# Fitting a nanobody to a helix-turn-helix protein

The surface covered by this nanobody is a pair of short helical stretches and their neighboring loops, where arginines and glutamates lie among alanines and leucines. It belongs to an HTH cro/C1-type domain-containing protein from Xanthomonadales.

Target sequence: MAGPGQPSLFARRLRQARERAALSQYELGLRAGLDASVAGPRINQYENGVHEPRQQTAQQIADALGIPPAFFYTGDDDLARLLLAWPGLSKEKRRKVADLVDGKSKAVTPAAPAKKRVRRKP

Starting nanobody: QVQLQESGGGLVQPGGSLRLSCAASGSTSNFISMGWYRQTPGNQRELVATIFVDGSTLYADSLKGRFTISRENAENTVYLQMNSLKPEDTAIYYCKYAKLGNFFPSEIYWGQGTQVTVSS

The two are predicted to dock like this:
């Protein structure tokens, strides 16, 4: 819970994602579909914690940033970092992440190529 | 470090066209976006157009329809086609390149600028 003198979680995450995308507040507002006359001021209000956007607007902003909207509501910094990166990860990198989560190592486990060892001819 | 080389500026009559180019070199991995901004004396740089790694584009509201940003297949060069130029388009046009750095947030690089002058 954000207290006096601390930015809200949403506000902090919004600024992080916007700066990572190299967008000004005006540019993000335009990309998110806000009217040009309020695009910058509206994003600025969200980043300063004046109020939090309703879910539909938060989704539009997340879409404009190319990230999952869950990022805005994720307090765990490690999970938030993964959420930012997830859309851009290759299938191979996503598999490596899954392997780490499952506790798999690079131990000798050659089962994956075993199906190719069954040859029908010499 | 990323180095940006802009070209294509110059003097043009109202109603004319120009095509700006910006080539990025150096450490260009982890590309996020490239774009064009412009600045007149005494004013802040303003967005003209941006193209993102996914191919989507963003234009300043007032410029949509006259200017087109595009990127070469090599991903290191962007172009700004400027049509129906007006005297108010006179400005220094700067290329912007953005990438993820070694540490968050993104790294932003600016070109030296190229002058576009539309004389009536």
């Amino acid at each position: 819970m954000a207290g006096p003198g601390q930015p809200s979680l949403f506000a902090r995450r919004l600024r992080q994602a916007r700066e990572r995308a190299a967008l000004s507040q005006y540019e993000l507002g335009l990309r998110a579909g806000l009217d040009a006359s309020v695009a910058g001021p509206r994003i600025n209000q969200y980043e300063n914690g004046v109020h939090e956007p309703r879910q539909q607007t938060a989704q539009q902003i997340a879409d404009a940033l190319g990230i999952p909207p869950a990022f805005f509501y994720t307090g765990d910094d490690d999970l938030a970092r993964l959420l930012l990166a997830w859309p851009g990860l290759s299938k191979e990198k996503r598999r490596k992440v899954a392997d780490l989560v499952d506790g798999k190592s690079k131990a000798v486990t050659p089962a994956a190529p075993a199906k190719k060892r069954v040859r029908r001819k010499p | 470090q990323v180095q940006l080389q802009e070209s294509g500026g110059g003097l043009v009559q109202p109603g004319g066209s120009l095509r700006l180019s910006c080539a990025a070199s150096g450490s260009t991995s982890n590309f996020i976006s490239m774009g064009w901004y412009r600045q007149t004396p005494g004013n802040q740089r303003e967005l003209v157009a941006t193209i993102f790694v996914d191919g989507s584009t963003l234009y300043a509201d007032s410029l949509k329809g006259r200017f087109t940003i595009s990127r070469e297949n090599a991903e290191n060069t962007v172009y700004l086609q400027m049509n129906s130029l007006k005297p108010e388009d006179t400005a220094i046009y700067y290329c912007k390149y953005a990438k993820l750095g070694n540490f968050f947030p993104s790294e932003i690089y600016w070109g030296q600028g190229t002058q576009v002058t539309v004389s009536s």

Residues are numbered sequentially along each chain, without an antibody numbering scheme. The structures and binding effects described here may be plausible, but all were computed and none measured.

At the start, the nanobody's CDR2 loop covered the target's Leu23, Glu27, Leu30 and Arg31, while CDR3 ran along target residues Glu19 to Ala22. CDR1 met the target's Ala21, and the framework its Glu27 and Ala36. Every swap was made in the nanobody, on the best design so far, called the reference.

## 1. Positions 33 and 98

Swapping serine 33 and alanine 98 to phenylalanine was predicted to be very harmful. Ser33 had made no steady contact, and Ala98 only grazed the target's Ala22. The variant could not be placed confidently, perhaps for lack of room for the rings.

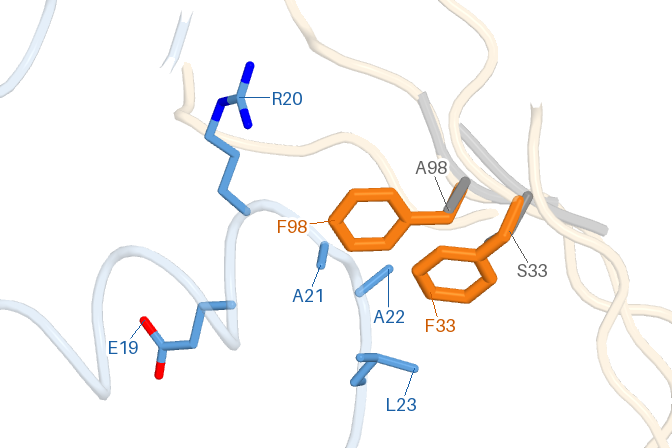
Phe33 and Phe98 on the earlier pose near target Glu19 to Leu23, with old side chains gray, new ones orange and target residues blue. Throughout, dashed lines are the polar contacts of just the one model drawn; a bond that most other predictions lack is treated as absent in the text.

## 2. Positions 52 and 56

With phenylalanine 52 to tyrosine and serine 56 to asparagine, predicted binding was greatly reduced. Phe52 had rested against the target's Leu23 and Arg31, and Ser56 had hydrogen-bonded to that arginine. No reliable pose emerged to show which contact suffered.

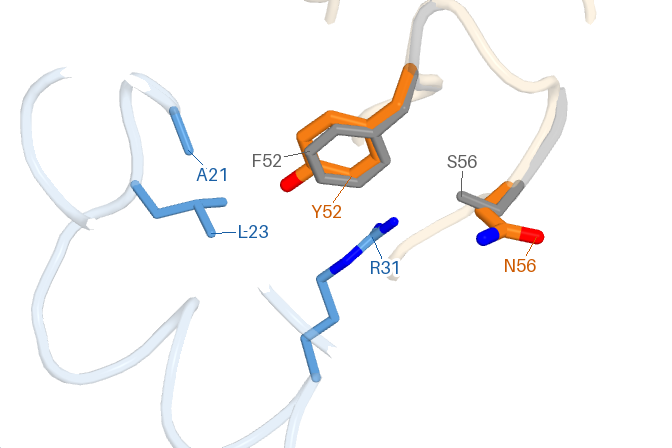
Tyr52 and Asn56 on the earlier pose, with target Ala21, Leu23 and Arg31.

## 3. Positions 32 and 56

Isoleucine 32 to aspartate with serine 56 to tyrosine scored far below the reference. A charge replaced the nonpolar contact with the target's Ala21, and a large ring replaced the small partner of its Arg31. Either might explain the uncertain pose.

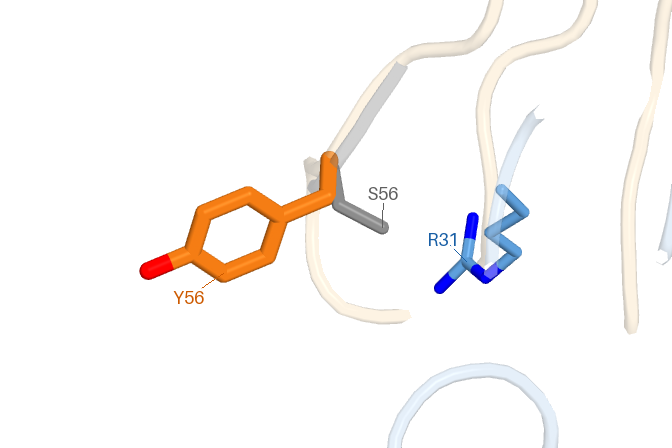
Tyr56 on the earlier pose beside target Arg31.

## 4. Positions 58 and 108

Changing leucine 58 and isoleucine 108 to tyrosine was predicted to be strongly deleterious. Leu58 had nestled among the target's Glu27, Leu30 and Arg31, and Ile108 against its Ala22. No convincing complex formed in the model, suggesting that at least one site disfavored a bulkier, more polar group.

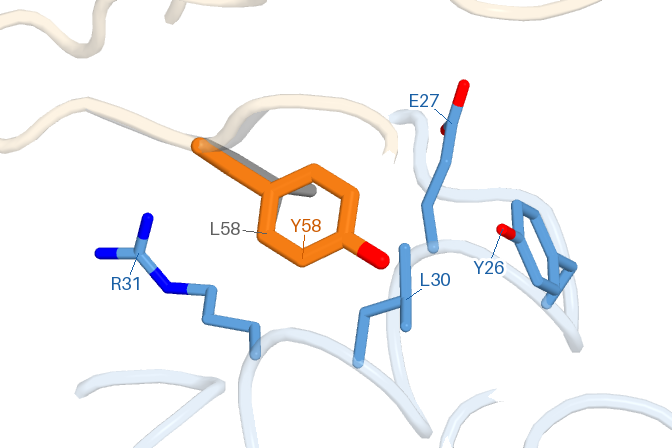
Tyr58 on the earlier pose among target Tyr26, Glu27, Leu30 and Arg31.

## 5. Positions 105 and 106

The design with proline 105 to serine and serine 106 to proline was predicted to bind better. Position 105 had no steady contact before or after. Ser106 had hydrogen-bonded to the backbone of the target's Glu19 and leaned on its Arg20, whereas Pro106 lay against both without that bond. Proline restricts the backbone, so moving it may have shaped the loop more suitably. Both swaps entered the reference.

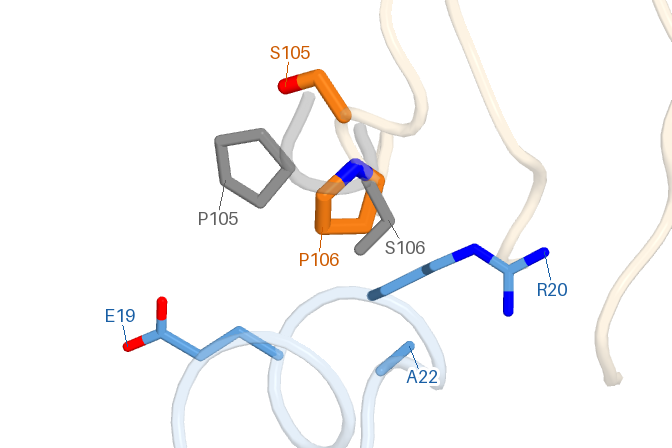
Ser105 and Pro106 with target Glu19, Arg20 and Ala22.

## 6. Positions 100 and 106

Leucine 100 to asparagine plus proline 106 to isoleucine sharply reduced predicted binding. Asn100 only brushed the target's Arg20, where leucine had packed. Ile106 met the target's Arg20 and Ala22 but not Glu19. The nanobody's Phe104 and Ile108 also lost their respective contacts with Arg20 and Ala22, suggesting a disturbance across CDR3.

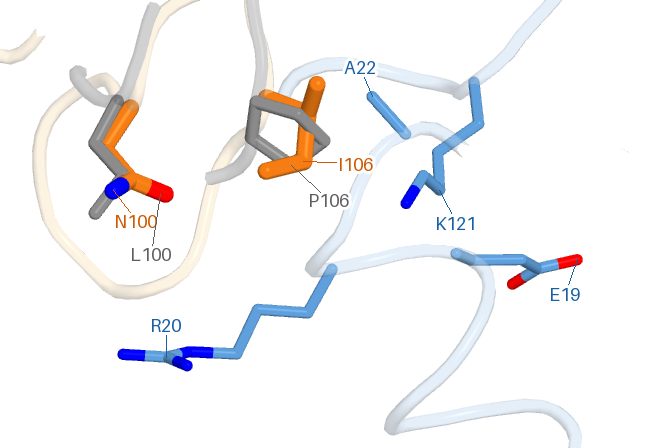
Asn100 and Ile106 near target Glu19, Arg20 and Ala22, with the old binder laid onto the new pose.

## 7. Positions 52 and 106

Phenylalanine 52 to tryptophan with proline 106 to isoleucine scored far below the reference. No dependable pose showed what became of their contacts with the target's Leu23 and Arg31, or its Glu19 and Arg20. Since Ile106 also appeared in design 6, tryptophan could not be singled out.

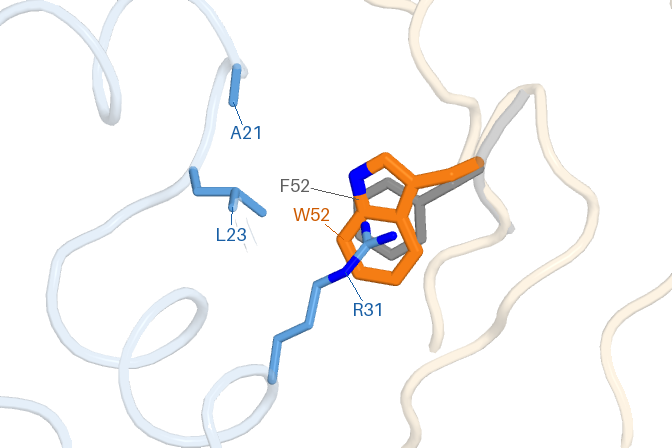
Trp52 on the earlier pose, with target Ala21, Leu23 and Arg31.

## 8. Positions 96 and 108

Swapping lysine 96 to glutamine and isoleucine 108 to phenylalanine was predicted to be very harmful. Both originals had held the target's Ala22, lysine by a hydrogen bond to its backbone and isoleucine by packing. Glutamine may have fallen short, or the ring fitted poorly, but the placement was too uncertain to tell.

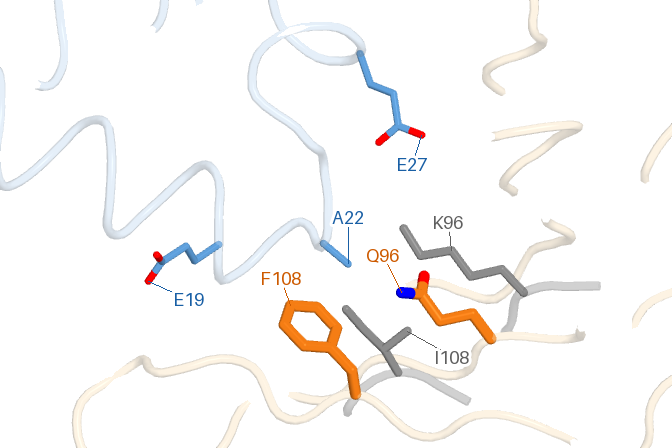
Gln96 and Phe108 with target Glu19, Ala22 and Glu27.

## 9. Positions 58 and 59

With leucine 58 to phenylalanine and tyrosine 59 to glutamine, the nanobody was predicted to bind far worse, and its pose was unresolved. Tyr59 had only skimmed the target's Leu30, while Leu58 sat against that helix. As in design 4, a ring at 58 may have been too bulky.

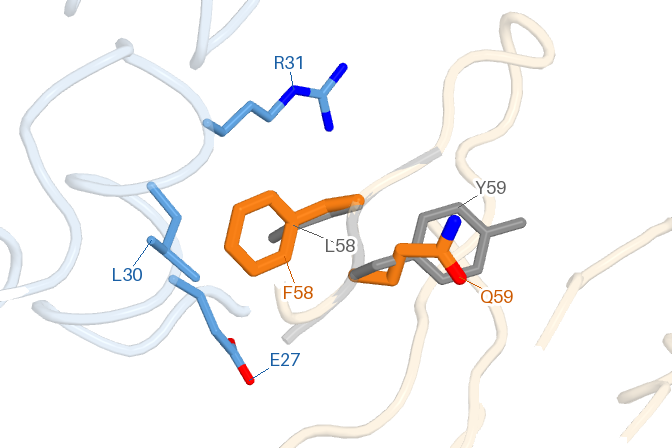
Phe58 and Gln59 on the earlier pose, with target Glu27, Leu30 and Arg31.

## 10. Positions 52 and 59

Phenylalanine 52 to methionine and tyrosine 59 to arginine were together predicted to be strongly deleterious. Methionine removed the flat ring facing the target's Leu23 and Arg31, and arginine added positive charge near its Leu30 on an arginine-rich surface. Without a trustworthy pose, both remained possible causes.

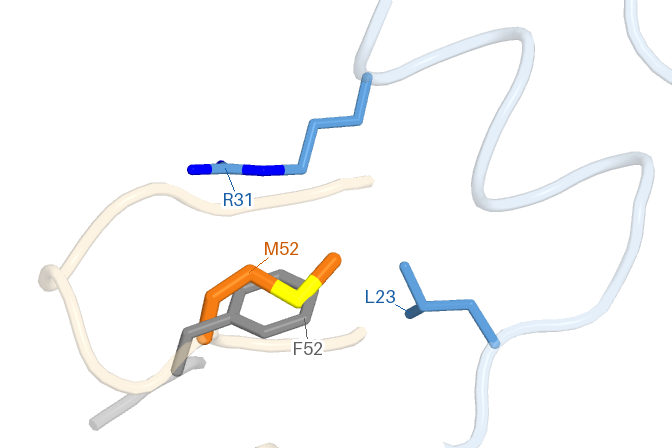
Met52 with target Leu23 and Arg31.

## 11. Positions 32 and 104

Isoleucine 32 to lysine with phenylalanine 104 to tryptophan scored far below the reference. There, Ile32 had lightly touched the target's Arg20 and Ala21, and Phe104 lay against its Arg20 and Arg81. Charge repulsion or added bulk might explain why the variant found no clear placement.

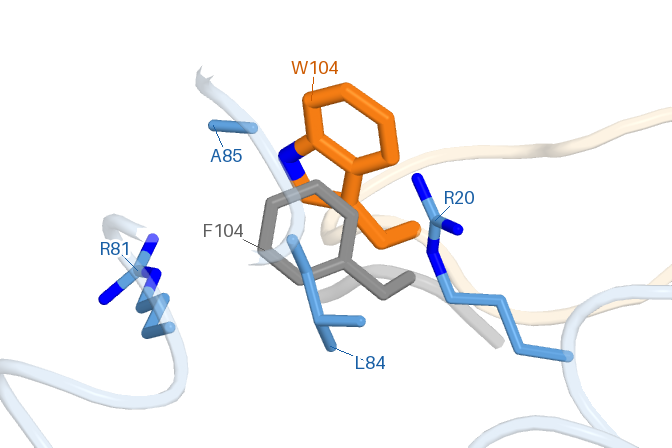
Trp104 with target Arg20, Arg81, Leu84 and Ala85.

## 12. Positions 52 and 56

After phenylalanine 52 to serine and serine 56 to aspartate, predicted binding was greatly reduced, with no reliable pose. Aspartate could in principle have paired with the target's Arg31, Ser56's old partner, but serine at 52 offered little to replace the ring covering its Leu23 and Arg31.

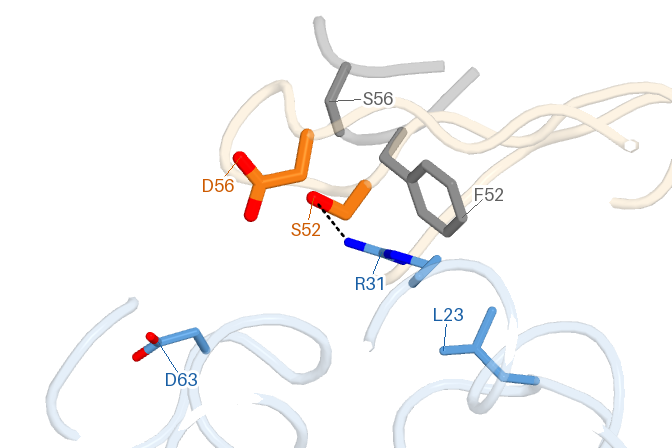
Ser52 and Asp56 with target Leu23, Arg31 and Asp63.

## 13. Positions 32 and 56

Isoleucine 32 to asparagine with serine 56 to threonine was predicted to be roughly neutral. Asn32 turned a glancing contact into a hydrogen bond to the backbone of the target's Ala21, and Thr56, retaining a hydroxyl, kept the bond to its Arg31. The nanobody's Phe103 gained contact with target Phe71, Ala80 and Arg81, while its Phe104 left target Arg20. The reference stayed as it was.

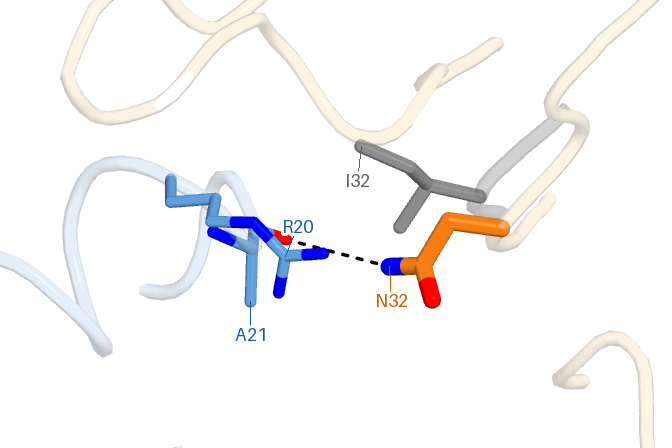
Asn32 with target Arg20 and Ala21.

## 14. Positions 56 and 104

The design with serine 56 to asparagine and phenylalanine 104 to tryptophan was predicted to bind worse. The hydrogen bond from 56 to the target's Arg31 faded to a light touch. Trp104 merely grazed the target's Arg20 and Leu84, where phenylalanine had packed against Arg20 and Arg81. Either loosening could have contributed.

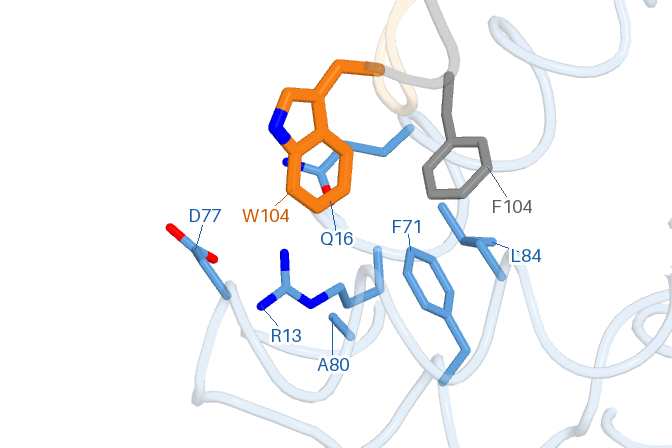
Trp104 near target Gln16, Phe71, Ala80 and Leu84, with the old binder laid onto the new pose.

## 15. Positions 103 and 107

Phenylalanine 103 to alanine with glutamate 107 to aspartate improved predicted binding. Neither original had a steady contact, nor did Asp107, but the backbone of Ala103 hydrogen-bonded to the target's Arg20. The nanobody's Phe104 traded that arginine for target Leu84. Smaller side chains may have let the loop resettle, though neither swap was tested alone. Both joined the reference.

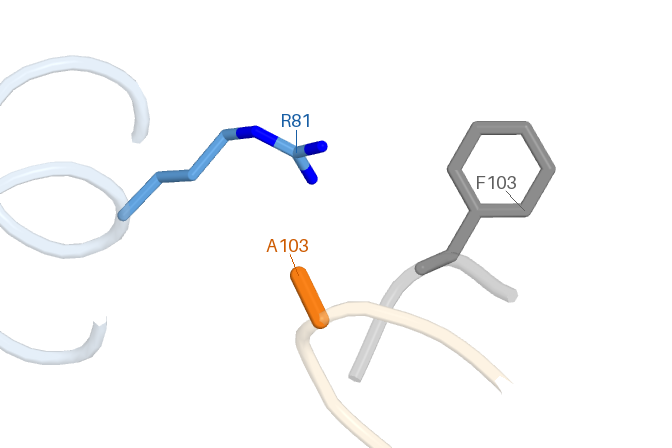
The swap to Ala103, with target Arg81.

## 16. Positions 103 and 108

Changing alanine 103 to glutamate and isoleucine 108 to glycine was predicted to be very harmful. Glycine removed the side chain resting on the target's Ala22 and may have slackened the loop. The pose was too doubtful to show whether position 103 still bonded to target Arg20.

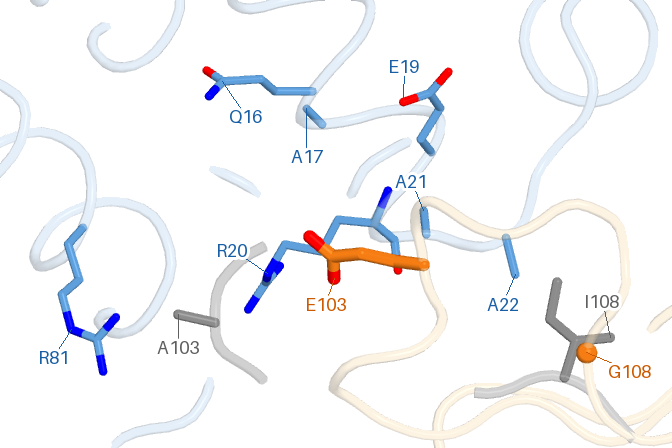
Glu103 and Gly108 on the earlier pose, near target Arg20, Ala22 and Arg81.

## 17. Positions 98 and 105

Alanine 98 to lysine with serine 105 to aspartate scored far below the reference and gave no credible pose. The originals had just brushed the target's Ala22 and Arg20, respectively. Together with design 1, this hinted at limited room around position 98, though the new charges could also have mattered.

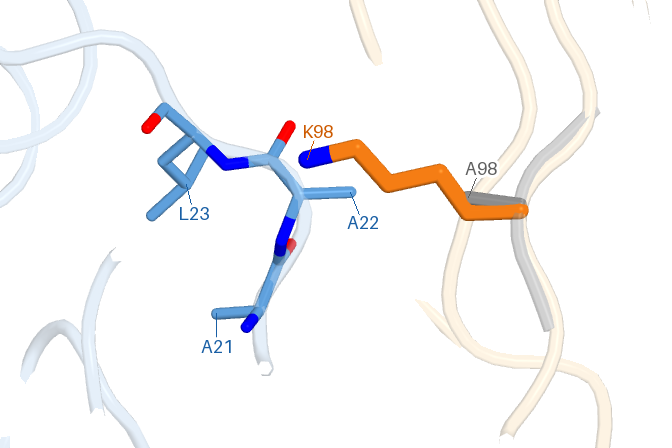
Lys98 on the earlier pose, with target Ala21, Ala22 and Leu23.

## 18. Positions 103 and 106

With alanine 103 to histidine and proline 106 to serine, predicted binding was essentially unchanged. His103 lay against the target's Arg81 instead of bonding to its Arg20. Ser106 regained the bond to the target's Glu19 backbone and kept Arg20, but lost proline's contact with Ala22. The nanobody's Phe104 picked up target Phe71. These trades apparently balanced, and neither swap was kept.

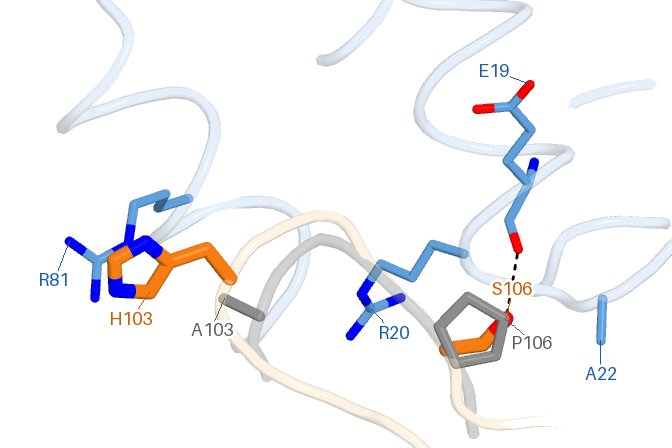
His103 and Ser106 with target Glu19, Arg20, Ala22 and Arg81.

## What this target wants

Design 15 was the best overall, carrying Ala103, Ser105, Pro106 and Asp107, all in CDR3. It was predicted to bind far better than the start, with moderate confidence in the modelled interface.

Final nanobody: QVQLQESGGGLVQPGGSLRLSCAASGSTSNFISMGWYRQTPGNQRELVATIFVDGSTLYADSLKGRFTISRENAENTVYLQMNSLKPEDTAIYYCKYAKLGNAFSPDIYWGQGTQVTVSS

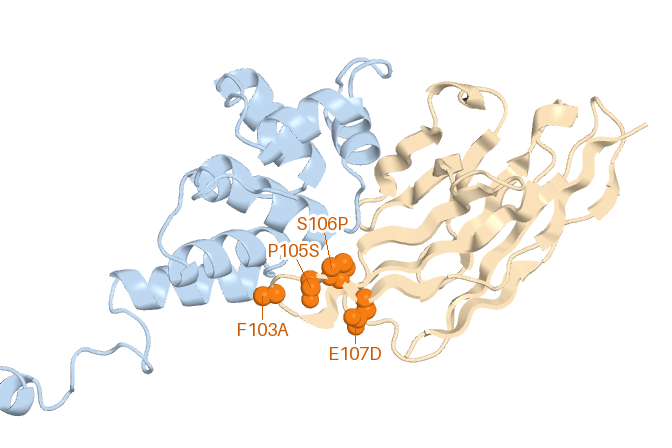
The final complex, with the target pale blue, the nanobody pale orange and side chains that differ from the start as orange spheres.

The predictions favor keeping the nanobody's aromatic Phe52 and aliphatic Leu58 over the target patch from Leu23 to Arg31, with a small hydroxyl side chain at 56 bonding to Arg31. In the final model, the nanobody's Asp54 formed a salt bridge with that arginine and its Tyr37 bonded to target Glu27, though neither was varied.

Along the target's Glu19 to Ala22, they favor the nanobody's Lys96 for reaching the backbone, and nonpolar Leu100 and Ile108 for packing, with Phe104 extending to target Arg81 and Leu84. The gains came from the CDR3 residues around Phe104, where more than one arrangement scored similarly.

The swaps to avoid appear to be those that replace Phe52, put rings at 58 or 108, strip the side chain from 108, enlarge 98 or 104, or place a charge at 32. Because all swaps came in pairs, each of these single-position cautions remains an inference.